User: An aspartate wedged between prolines marks a loop on my target, a glutathione S-transferase domain-containing protein from Actinomycetes. I have a 72-residue minibinder for it.

The target sequence is: MILHFCPRADWEAALETGTYRAPSLDTQGFIHCSTPAQVAIPANVLVRGRTDILLLILDEEKLPEPIVWEDGDPPDPGGMQFPHLYAPIPVAAVTATREWLPEPDGSFREPTDLPA

The starting binder is: RRRSRRQRRRLAEVKRLLRGVTAEEQAEVVEFMLDRGAVEIDGDAWHFVPGVDVSALDATPEYLQEFLAAKR

Structure prediction before any mutation:
């Protein structure tokens, strides 16, 4: 299962255009994605404490490019790799969304209640 | 010029230390650097402030090593 998190407002804007674009697509060439087990790692770096975050659940078959599994930057000493998408995300490729709230201390934990 | 070279050298040392940070440790390290003004979040990524002087911000390699040692 492949996830991407974003502010609710960005998802709502994507619904109007049909396509979601993260800023990293322009600055790094790809969109950062995660498995459910990984997704709290970048969220705690980038969106700690925010209450407006959605999880986008992706159908890989509907993506314009295949997911590429690559090291993060900096590379994890244990060799953990992350799914990267070298394309925008079509709204049609998002099968579900979930609100994702941090704990009282602002940290995110691995999400629950994801669709099977 | 000498000051700029020193600043770039110290930043390079910080960047080298970051390569030893696990994905799970990254949140605390970035928070440490954010608190000192050494990094910024830009949408879905973070980066060092252009022209950053890590010594002037108390974000030196030595402070980062000390911070990590306290967390580990």
């Amino acid at each position: 299962m492949i996830l991407h998190f974003c502010p609710r407002a960005d998802w709502e804007a994507a619904l109007e255009t049909g396509t979601y674009r993260a800023p990293s697509l322009d600055t790094q060439g790809f969109i950062h994605c995660s498995t459910p087990a990984q997704v709290a790692i970048p969220a705690n770096v980038l969106v700690r404490g925010r209450t407006d975050i959605l999880l986008l659940i992706l159908d890989e078959e509907k993506l314009p490019e295949p997911i590429v599994w690559e090291d993060g930057d900096p590379p994890d000493p244990g060799g953990m790799q992350f799914p990267h998408l070298y394309a925008p995300i079509p709204v049609a490729a998002v099968t579900a969304t979930r609100e994702w709230l941090p704990e009282p201390d602002g940290s995110f934990r691995e999400p629950t209640d994801l669709p099977a | 010029r000498r000051r700029s070279r020193r600043q770039r050298r110290r930043l390079a040392e910080v960047k080298r230390l970051l390569r030893g940070v696990t994905a799970e440790e990254q949140a605390e390290v970035v928070e440490f650097m954010l608190d000192r003004g050494a990094v910024e979040i830009d949408g879905d990524a973070w980066h060092f402030v252009p022209g950053v002087d890590v010594s002037a911000l108390d974000a030196t390699p030595e402070y980062l090593q000390e911070f990590l040692a306290a967390k580990r």

How do they meet?

Expert: Every structure and every effect on binding here is a computed prediction, not a measurement. That aspartate, target Asp76, forms a backbone hydrogen bond with binder Ala23. Along the binder's second helix, Ala23 and Glu24 rest against target Ile41, Ala27 meets target Asn44 and Val45, and Gln26 and Val30 also touch that valine.

Elsewhere, binder Thr22 lies against target Pro77, the binder's own Ile41 meets target Leu46, and binder Asp44 hydrogen bonds to target Ser24.

User: What does A27P+A45S do?

Expert: The modelled interaction gets stronger. In the binder's second helix, Pro27 keeps alanine's contacts with target Asn44 and Val45 and adds target Ile41, while binder Ala23 settles against target Asp76. Ser45, on the binder's second strand, only grazes target Gln28 and Leu46, as alanine does.

Proline's compact ring plausibly suits this largely nonpolar patch, though neither replacement is tested alone. Both carry forward in the best design so far.

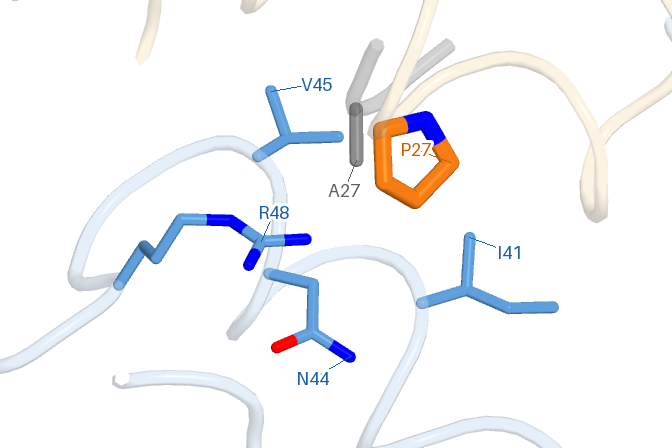
A27P is shown near target Ile41, Asn44 and Val45, with the old side chain gray, the new one orange and target residues blue. Only one of the repeated predictions is pictured each time, with dashes for its possible hydrogen bonds; only those that persist from model to model count as bonds in the text.

User: What about A23D+P27M on that design?

Expert: This mutant is predicted to weaken binding greatly, and it has no reliable placement on the target. Binder Asp23 would bring a negative charge beside target Asp76, and Met27 would put a long chain where proline fits against the target helix. Either could be responsible.

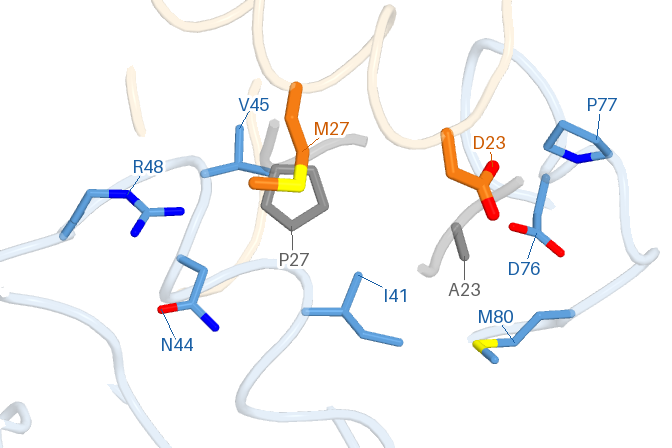
A23D+P27M is shown with target Ile41, Asn44, Val45 and Asp76.

User: And T22I+E24D+D44L?

Expert: The modelled interaction gets much weaker, with no trustworthy bound arrangement. Binder Thr22 and Glu24 only brush the target in the best design so far. Asp44, in a binder loop, hydrogen bonds to both the backbone and side chain of target Ser24. Leucine's side chain cannot do that, making it the likeliest cause.

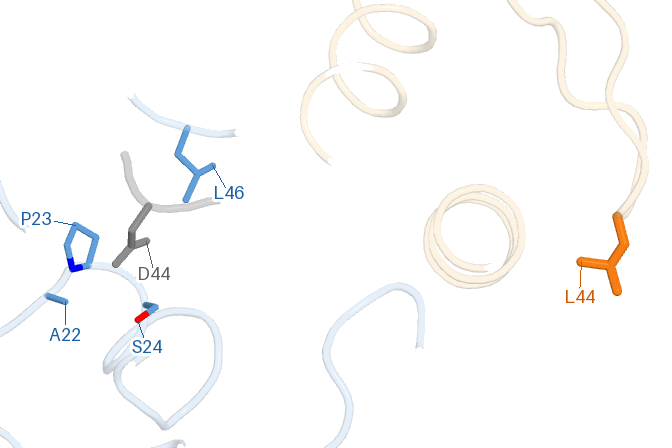
D44L is overlaid on the earlier pose beside target Pro23 and Ser24.

User: How does V21I+A23M fare?

Expert: It is predicted to weaken binding sharply, leaving the binder's position uncertain. Val21, in a binder loop, skims target Pro75 and Pro77, while binder Ala23 sits against target Ile41 and Asp76. Both replacements add bulk, but the contacts do not show which matters.

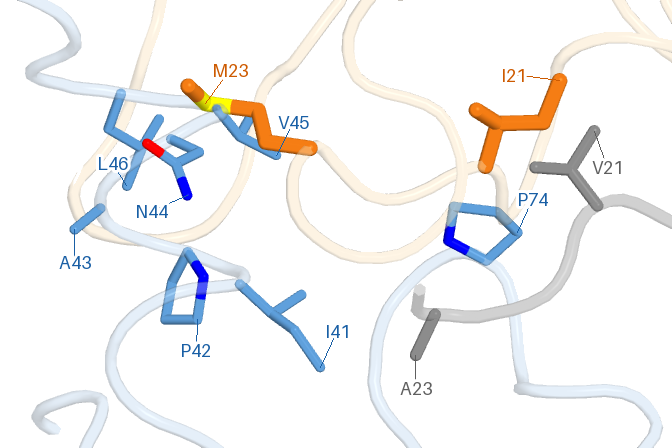
V21I+A23M is laid onto the earlier pose near target Ile41, Pro42 and Pro74.

User: What happens with L18V+G20P+A23G?

Expert: The modelled interaction becomes far weaker, and no dependable complex emerges. Leu18 and Gly20, in the binder's first helix, hardly reach the target's proline-rich loop, but a proline could distort that helix. Binder Gly23 also lacks the methyl group that presumably rests on target Ile41.

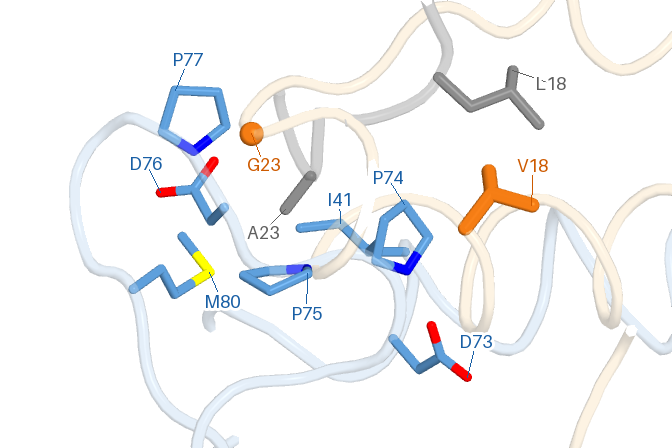
L18V+A23G is superimposed on the earlier pose near target Ile41, Pro74 and Asp76.

User: What about A23F+P27A?

Expert: Together they are predicted to weaken binding greatly. Binder Phe23 keeps target Ile41 and the backbone bond to Asp76, and newly reaches target Pro42, Met80 and Phe82. Binder Ala27, however, only grazes the helix that proline sits against.

Binder Leu18 and Arg19 gain contact with target Pro74, but binder Asp44 loses its close fit to target Pro23 and Ser24. The losses may outweigh the gains, so this mutant cannot judge phenylalanine alone.

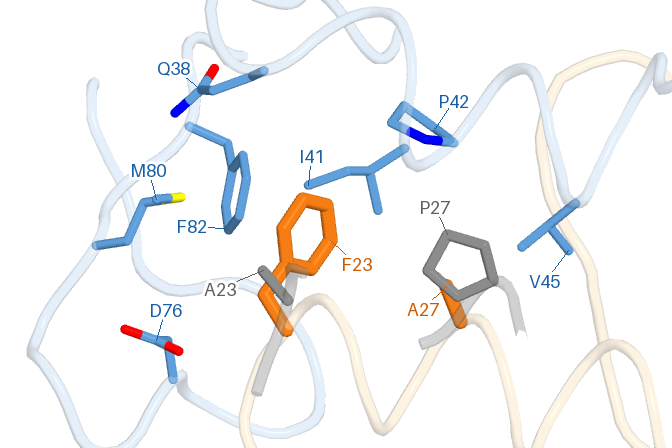
A23F+P27A is shown among target Ile41, Val45, Met80 and Phe82.

User: And I41R+S45F, on the binder's strands?

Expert: The modelled interaction gets much weaker, with no clear docking position. Binder Ile41 makes a nonpolar contact with target Leu46, for which charged arginine is probably a poor substitute. Binder Phe45 may also crowd target Gln28 and Leu46, which serine only just reaches.

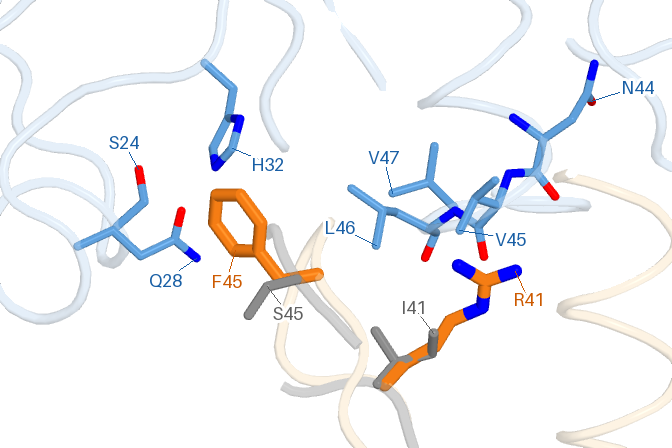
I41R+S45F is overlaid on the earlier pose near target Gln28 and Leu46.

User: What does L18Q+Q26L+D44H do?

Expert: It is predicted to weaken binding severely, and the placement is unreliable. Binder Leu18 is peripheral, and binder Gln26 leans on target Val45. Histidine at binder position 44 can form hydrogen bonds, but its ring may not reproduce aspartate's geometry at target Ser24.

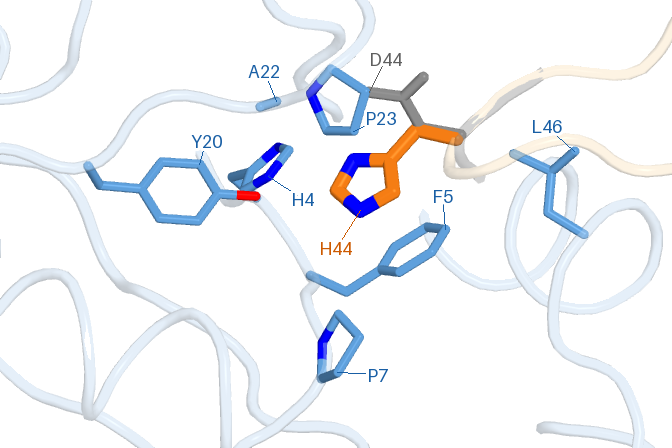
D44H is shown with target His4, Ala22 and Pro23.

User: How about R19P+D44T?

Expert: The modelled interaction is far weaker, without a settled pose. Binder Arg19 only skims the target's prolines, though proline here could disrupt the first helix. Binder Thr44 offers a neutral hydroxyl, which may not replace the carboxylate that holds target Ser24.

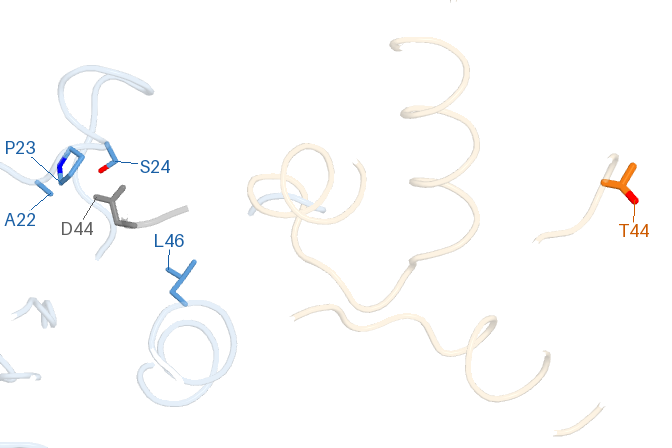
D44T is laid onto the earlier pose beside target Pro23 and Ser24.

User: And E24N+V30A+D44E?

Expert: These are predicted to weaken binding greatly, leaving the new contacts uncertain. Binder Glu44 keeps the charge, but its extra carbon may overshoot target Ser24. Ala30 trims the second helix's side chain facing target Val45, another possible cost. Binder Glu24 has little contact to lose.

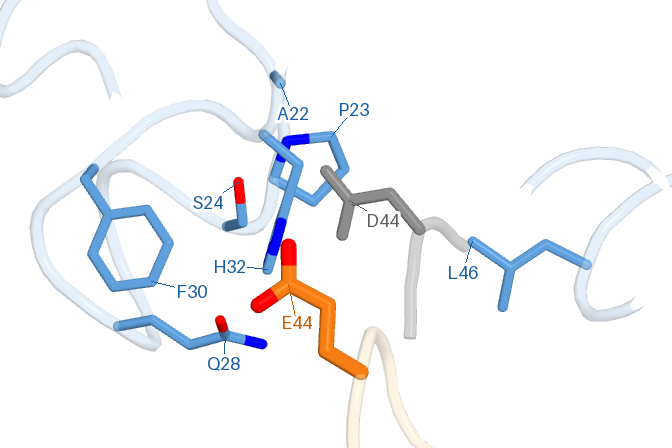
D44E is superimposed on the earlier pose near target Ser24, Gln28 and His32.

User: What comes of A23M+I41L+D44S?

Expert: The modelled interaction gets far weaker, and the binder cannot be placed with confidence. The replacements alter the partners of target Ile41, Leu46 and Ser24 all at once. Serine may be too short to preserve aspartate's hydrogen bonds, but the effects cannot be separated.

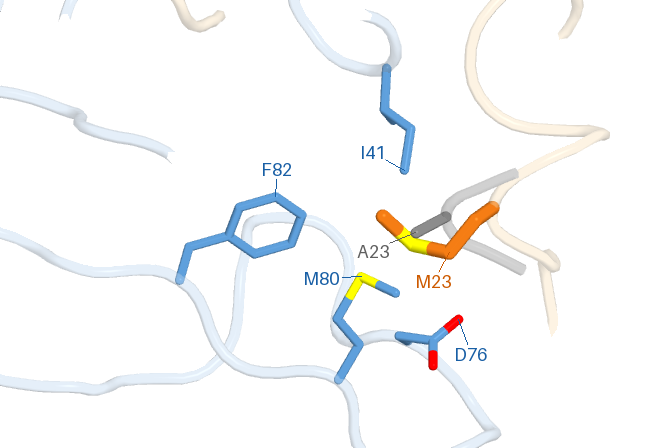
A23M is shown with target Ile41, Asp76, Met80 and Phe82.

User: What about P27L+S45F?

Expert: The pair is predicted to weaken binding sharply, with no reliable complex. Binder Leu27 is nonpolar but may not fit target Ile41, Asn44 and Val45 as proline does. Binder Phe45 also appears in an earlier much weaker mutant, so both remain suspects.

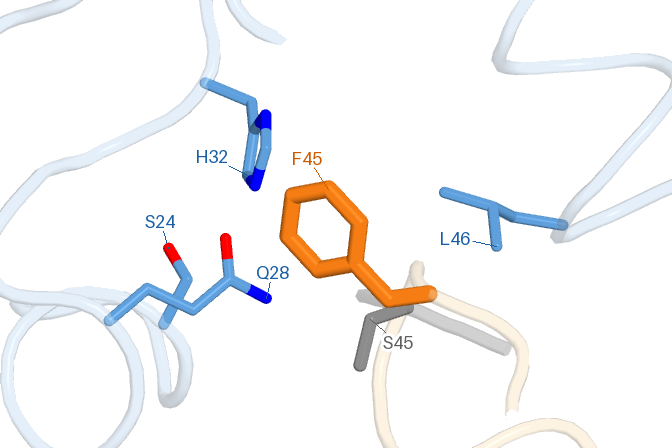
S45F is overlaid on the earlier pose near target Gln28 and Leu46.

User: And P27Q+D44I?

Expert: The modelled interaction becomes much weaker, and its geometry is uncertain. Binder Gln27 would bring a flexible polar chain to target Ile41 and Val45, while binder Ile44 has no side-chain group to bond with target Ser24. Both plausibly hurt.

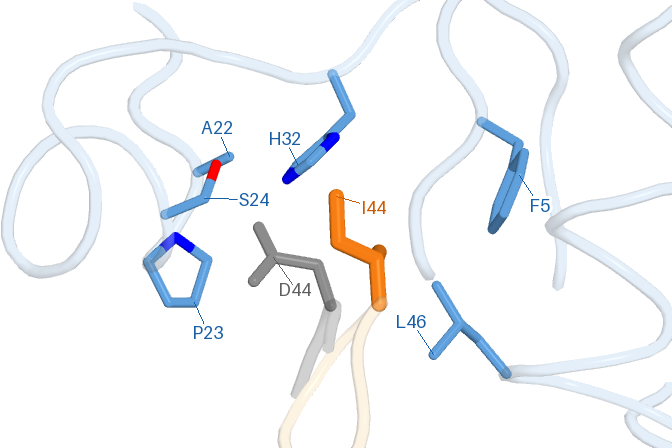
D44I is laid onto the earlier pose near target Pro23, Ser24 and His32.

User: What does Q7L+A23F+P61Y do?

Expert: It is predicted to strengthen binding. Where alanine touches target Ile41 and Asp76, binder Phe23 nestles among target Gln38, Ile41, Pro42, Met80 and Phe82, keeping the backbone bond to Asp76. Binder Ser45 gains a hydrogen bond to target Gln28, although binder Trp46 loses contact with target Val45.

Leu7 and Tyr61, in the binder's first and third helices, make no consistent target contact. The likeliest explanation is thus an aromatic ring filling a mostly nonpolar pocket, though indirect help from those two is possible. The contrast with A23F+P27A suggests that the ring pays off when binder Pro27 stays. All three replacements carry forward as the best design so far.

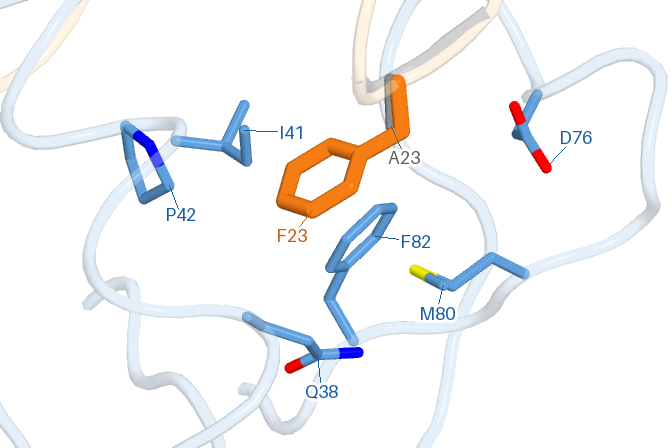
A23F is shown among target Gln38, Ile41, Pro42, Met80 and Phe82.

User: How does R36E+D42A compare with that?

Expert: The modelled interaction is essentially unchanged, and neither replacement is kept. Position 36, in the binder's second helix, has no steady contact with either charge. Asp42, on its first strand, only brushes target Pro23 and Thr27, so alanine apparently gives up little.

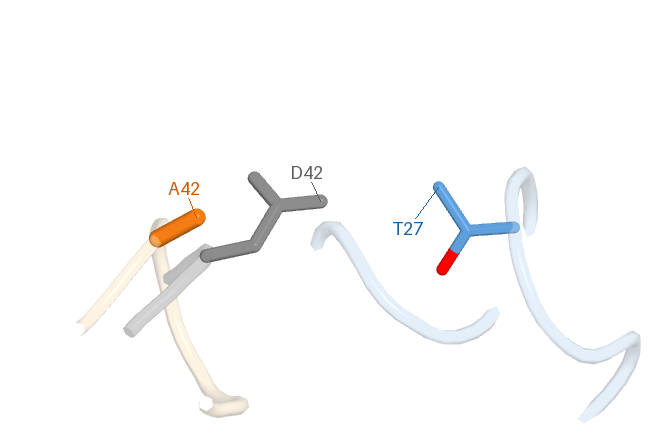
D42A is shown with target Thr27.

User: What about V21L+F23L?

Expert: This mutant is predicted to weaken binding greatly. Binder Leu21 grazes target Pro77, just as valine does. Binder Leu23 touches target Ile41, Asp76, Met80 and Phe82, but loses Gln38, Pro42 and the backbone hydrogen bond.

Despite new contacts elsewhere, binder Pro27 also slips off target Ile41, and binder Asp44 fits less closely against target Ser24. Leucine may fill the pocket less well and let the binder shift.

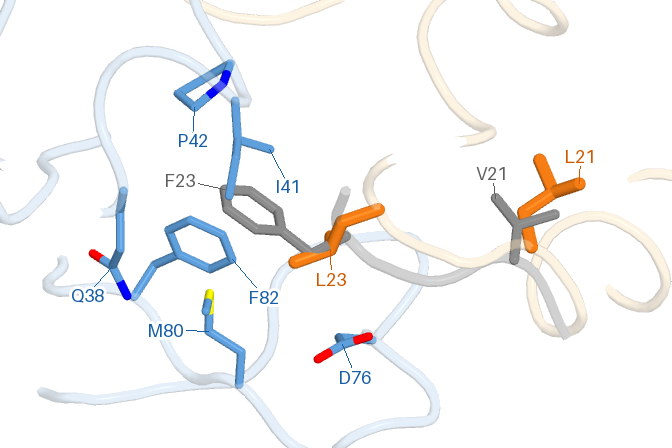
V21L+F23L is shown with target Gln38, Ile41, Pro42 and Phe82.

User: And P27I+V30L+D44L?

Expert: The modelled interaction gets far weaker, with no dependable placement. Larger side chains at binder positions 27 and 30 may crowd target Val45, and binder Leu44 cannot supply aspartate's hydrogen bonds to target Ser24.

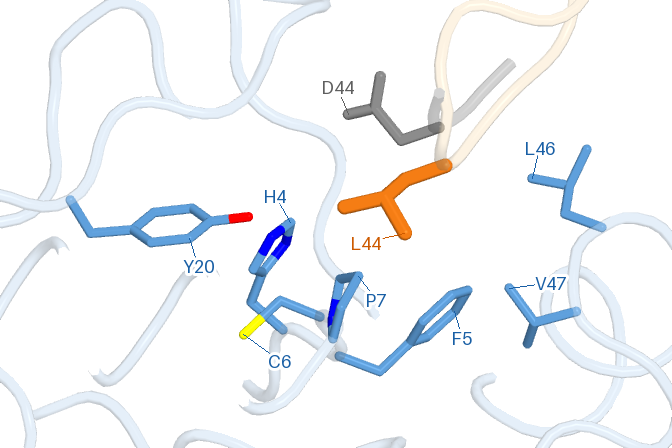
D44L is shown with target His4, Phe5 and Tyr20.

User: What happens with V21Y+D44I?

Expert: It is predicted to weaken binding severely, leaving the arrangement unresolved. Binder Tyr21 adds a large ring where valine scarcely meets target Pro77. Losing binder Asp44's bonds to target Ser24 is the more consistent explanation, given the other mutants at that position.

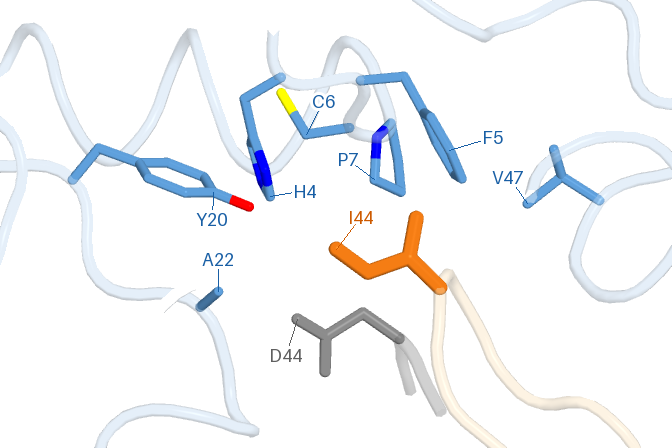
D44I is shown with target His4, Tyr20 and Ala22.

User: How about R19Y+G20R+F23V?

Expert: The modelled interaction becomes much weaker, without a credible pose. Binder Arg19 and Gly20 only skirt the target's proline-rich loop. Binder Val23 is probably too short to reach target Met80 and Phe82 as phenylalanine does, though the first-helix replacements may contribute.

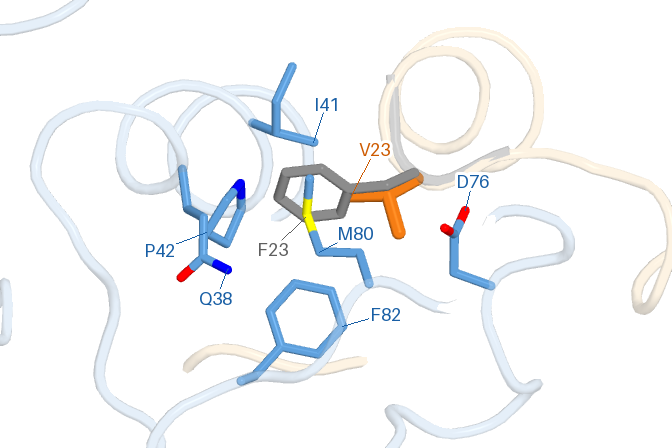
F23V is overlaid on the earlier pose among target Ile41, Met80 and Phe82.

User: Which design is best overall?

Expert: The one carrying Q7L+A23F+A27P+A45S+P61Y. Its modelled interaction is far stronger than the starting binder's, and its interface is confidently predicted.

Its sequence is: RRRSRRLRRRLAEVKRLLRGVTFEEQPEVVEFMLDRGAVEIDGDSWHFVPGVDVSALDATYEYLQEFLAAKR

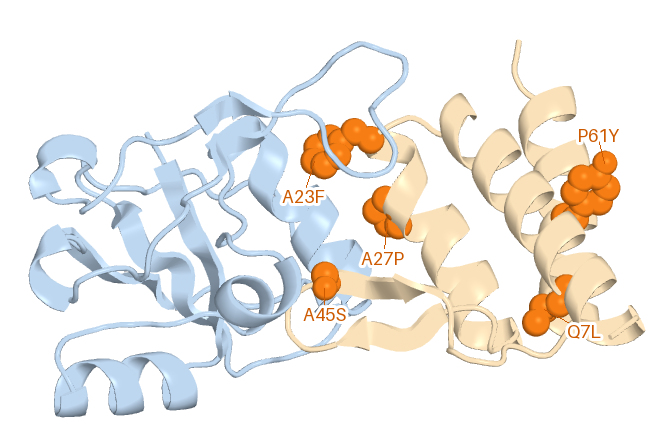
The final complex is shown with the target pale blue, the binder pale orange and side chains that differ from the start as orange spheres.

User: So what does this target want from a binder?

Expert: The predictions favor a closely fitted nonpolar core. Binder Phe23 places an aromatic ring among target Gln38, Ile41, Pro42, Met80 and Phe82, with a backbone bond to Asp76. Compact Pro27 accompanies it against target Ile41, Asn44 and Val45. The binder's aliphatic Val30 and Ile41 cover target Val45 and Leu46, respectively.

They also favor short polar side chains beside that core: binder Asp44 for target Ser24, and binder Ser45 for target Gln28. Binder positions 36 and 42 appear tolerant of change.

Avoid replacing binder Asp44 or Pro27, since every mutant that does so is predicted to bind far more weakly. The same holds for aspartate, glycine, methionine, leucine or valine at binder position 23, and phenylalanine at binder position 45. Because every mutant combines replacements, these preferences are inferences from recurring patterns.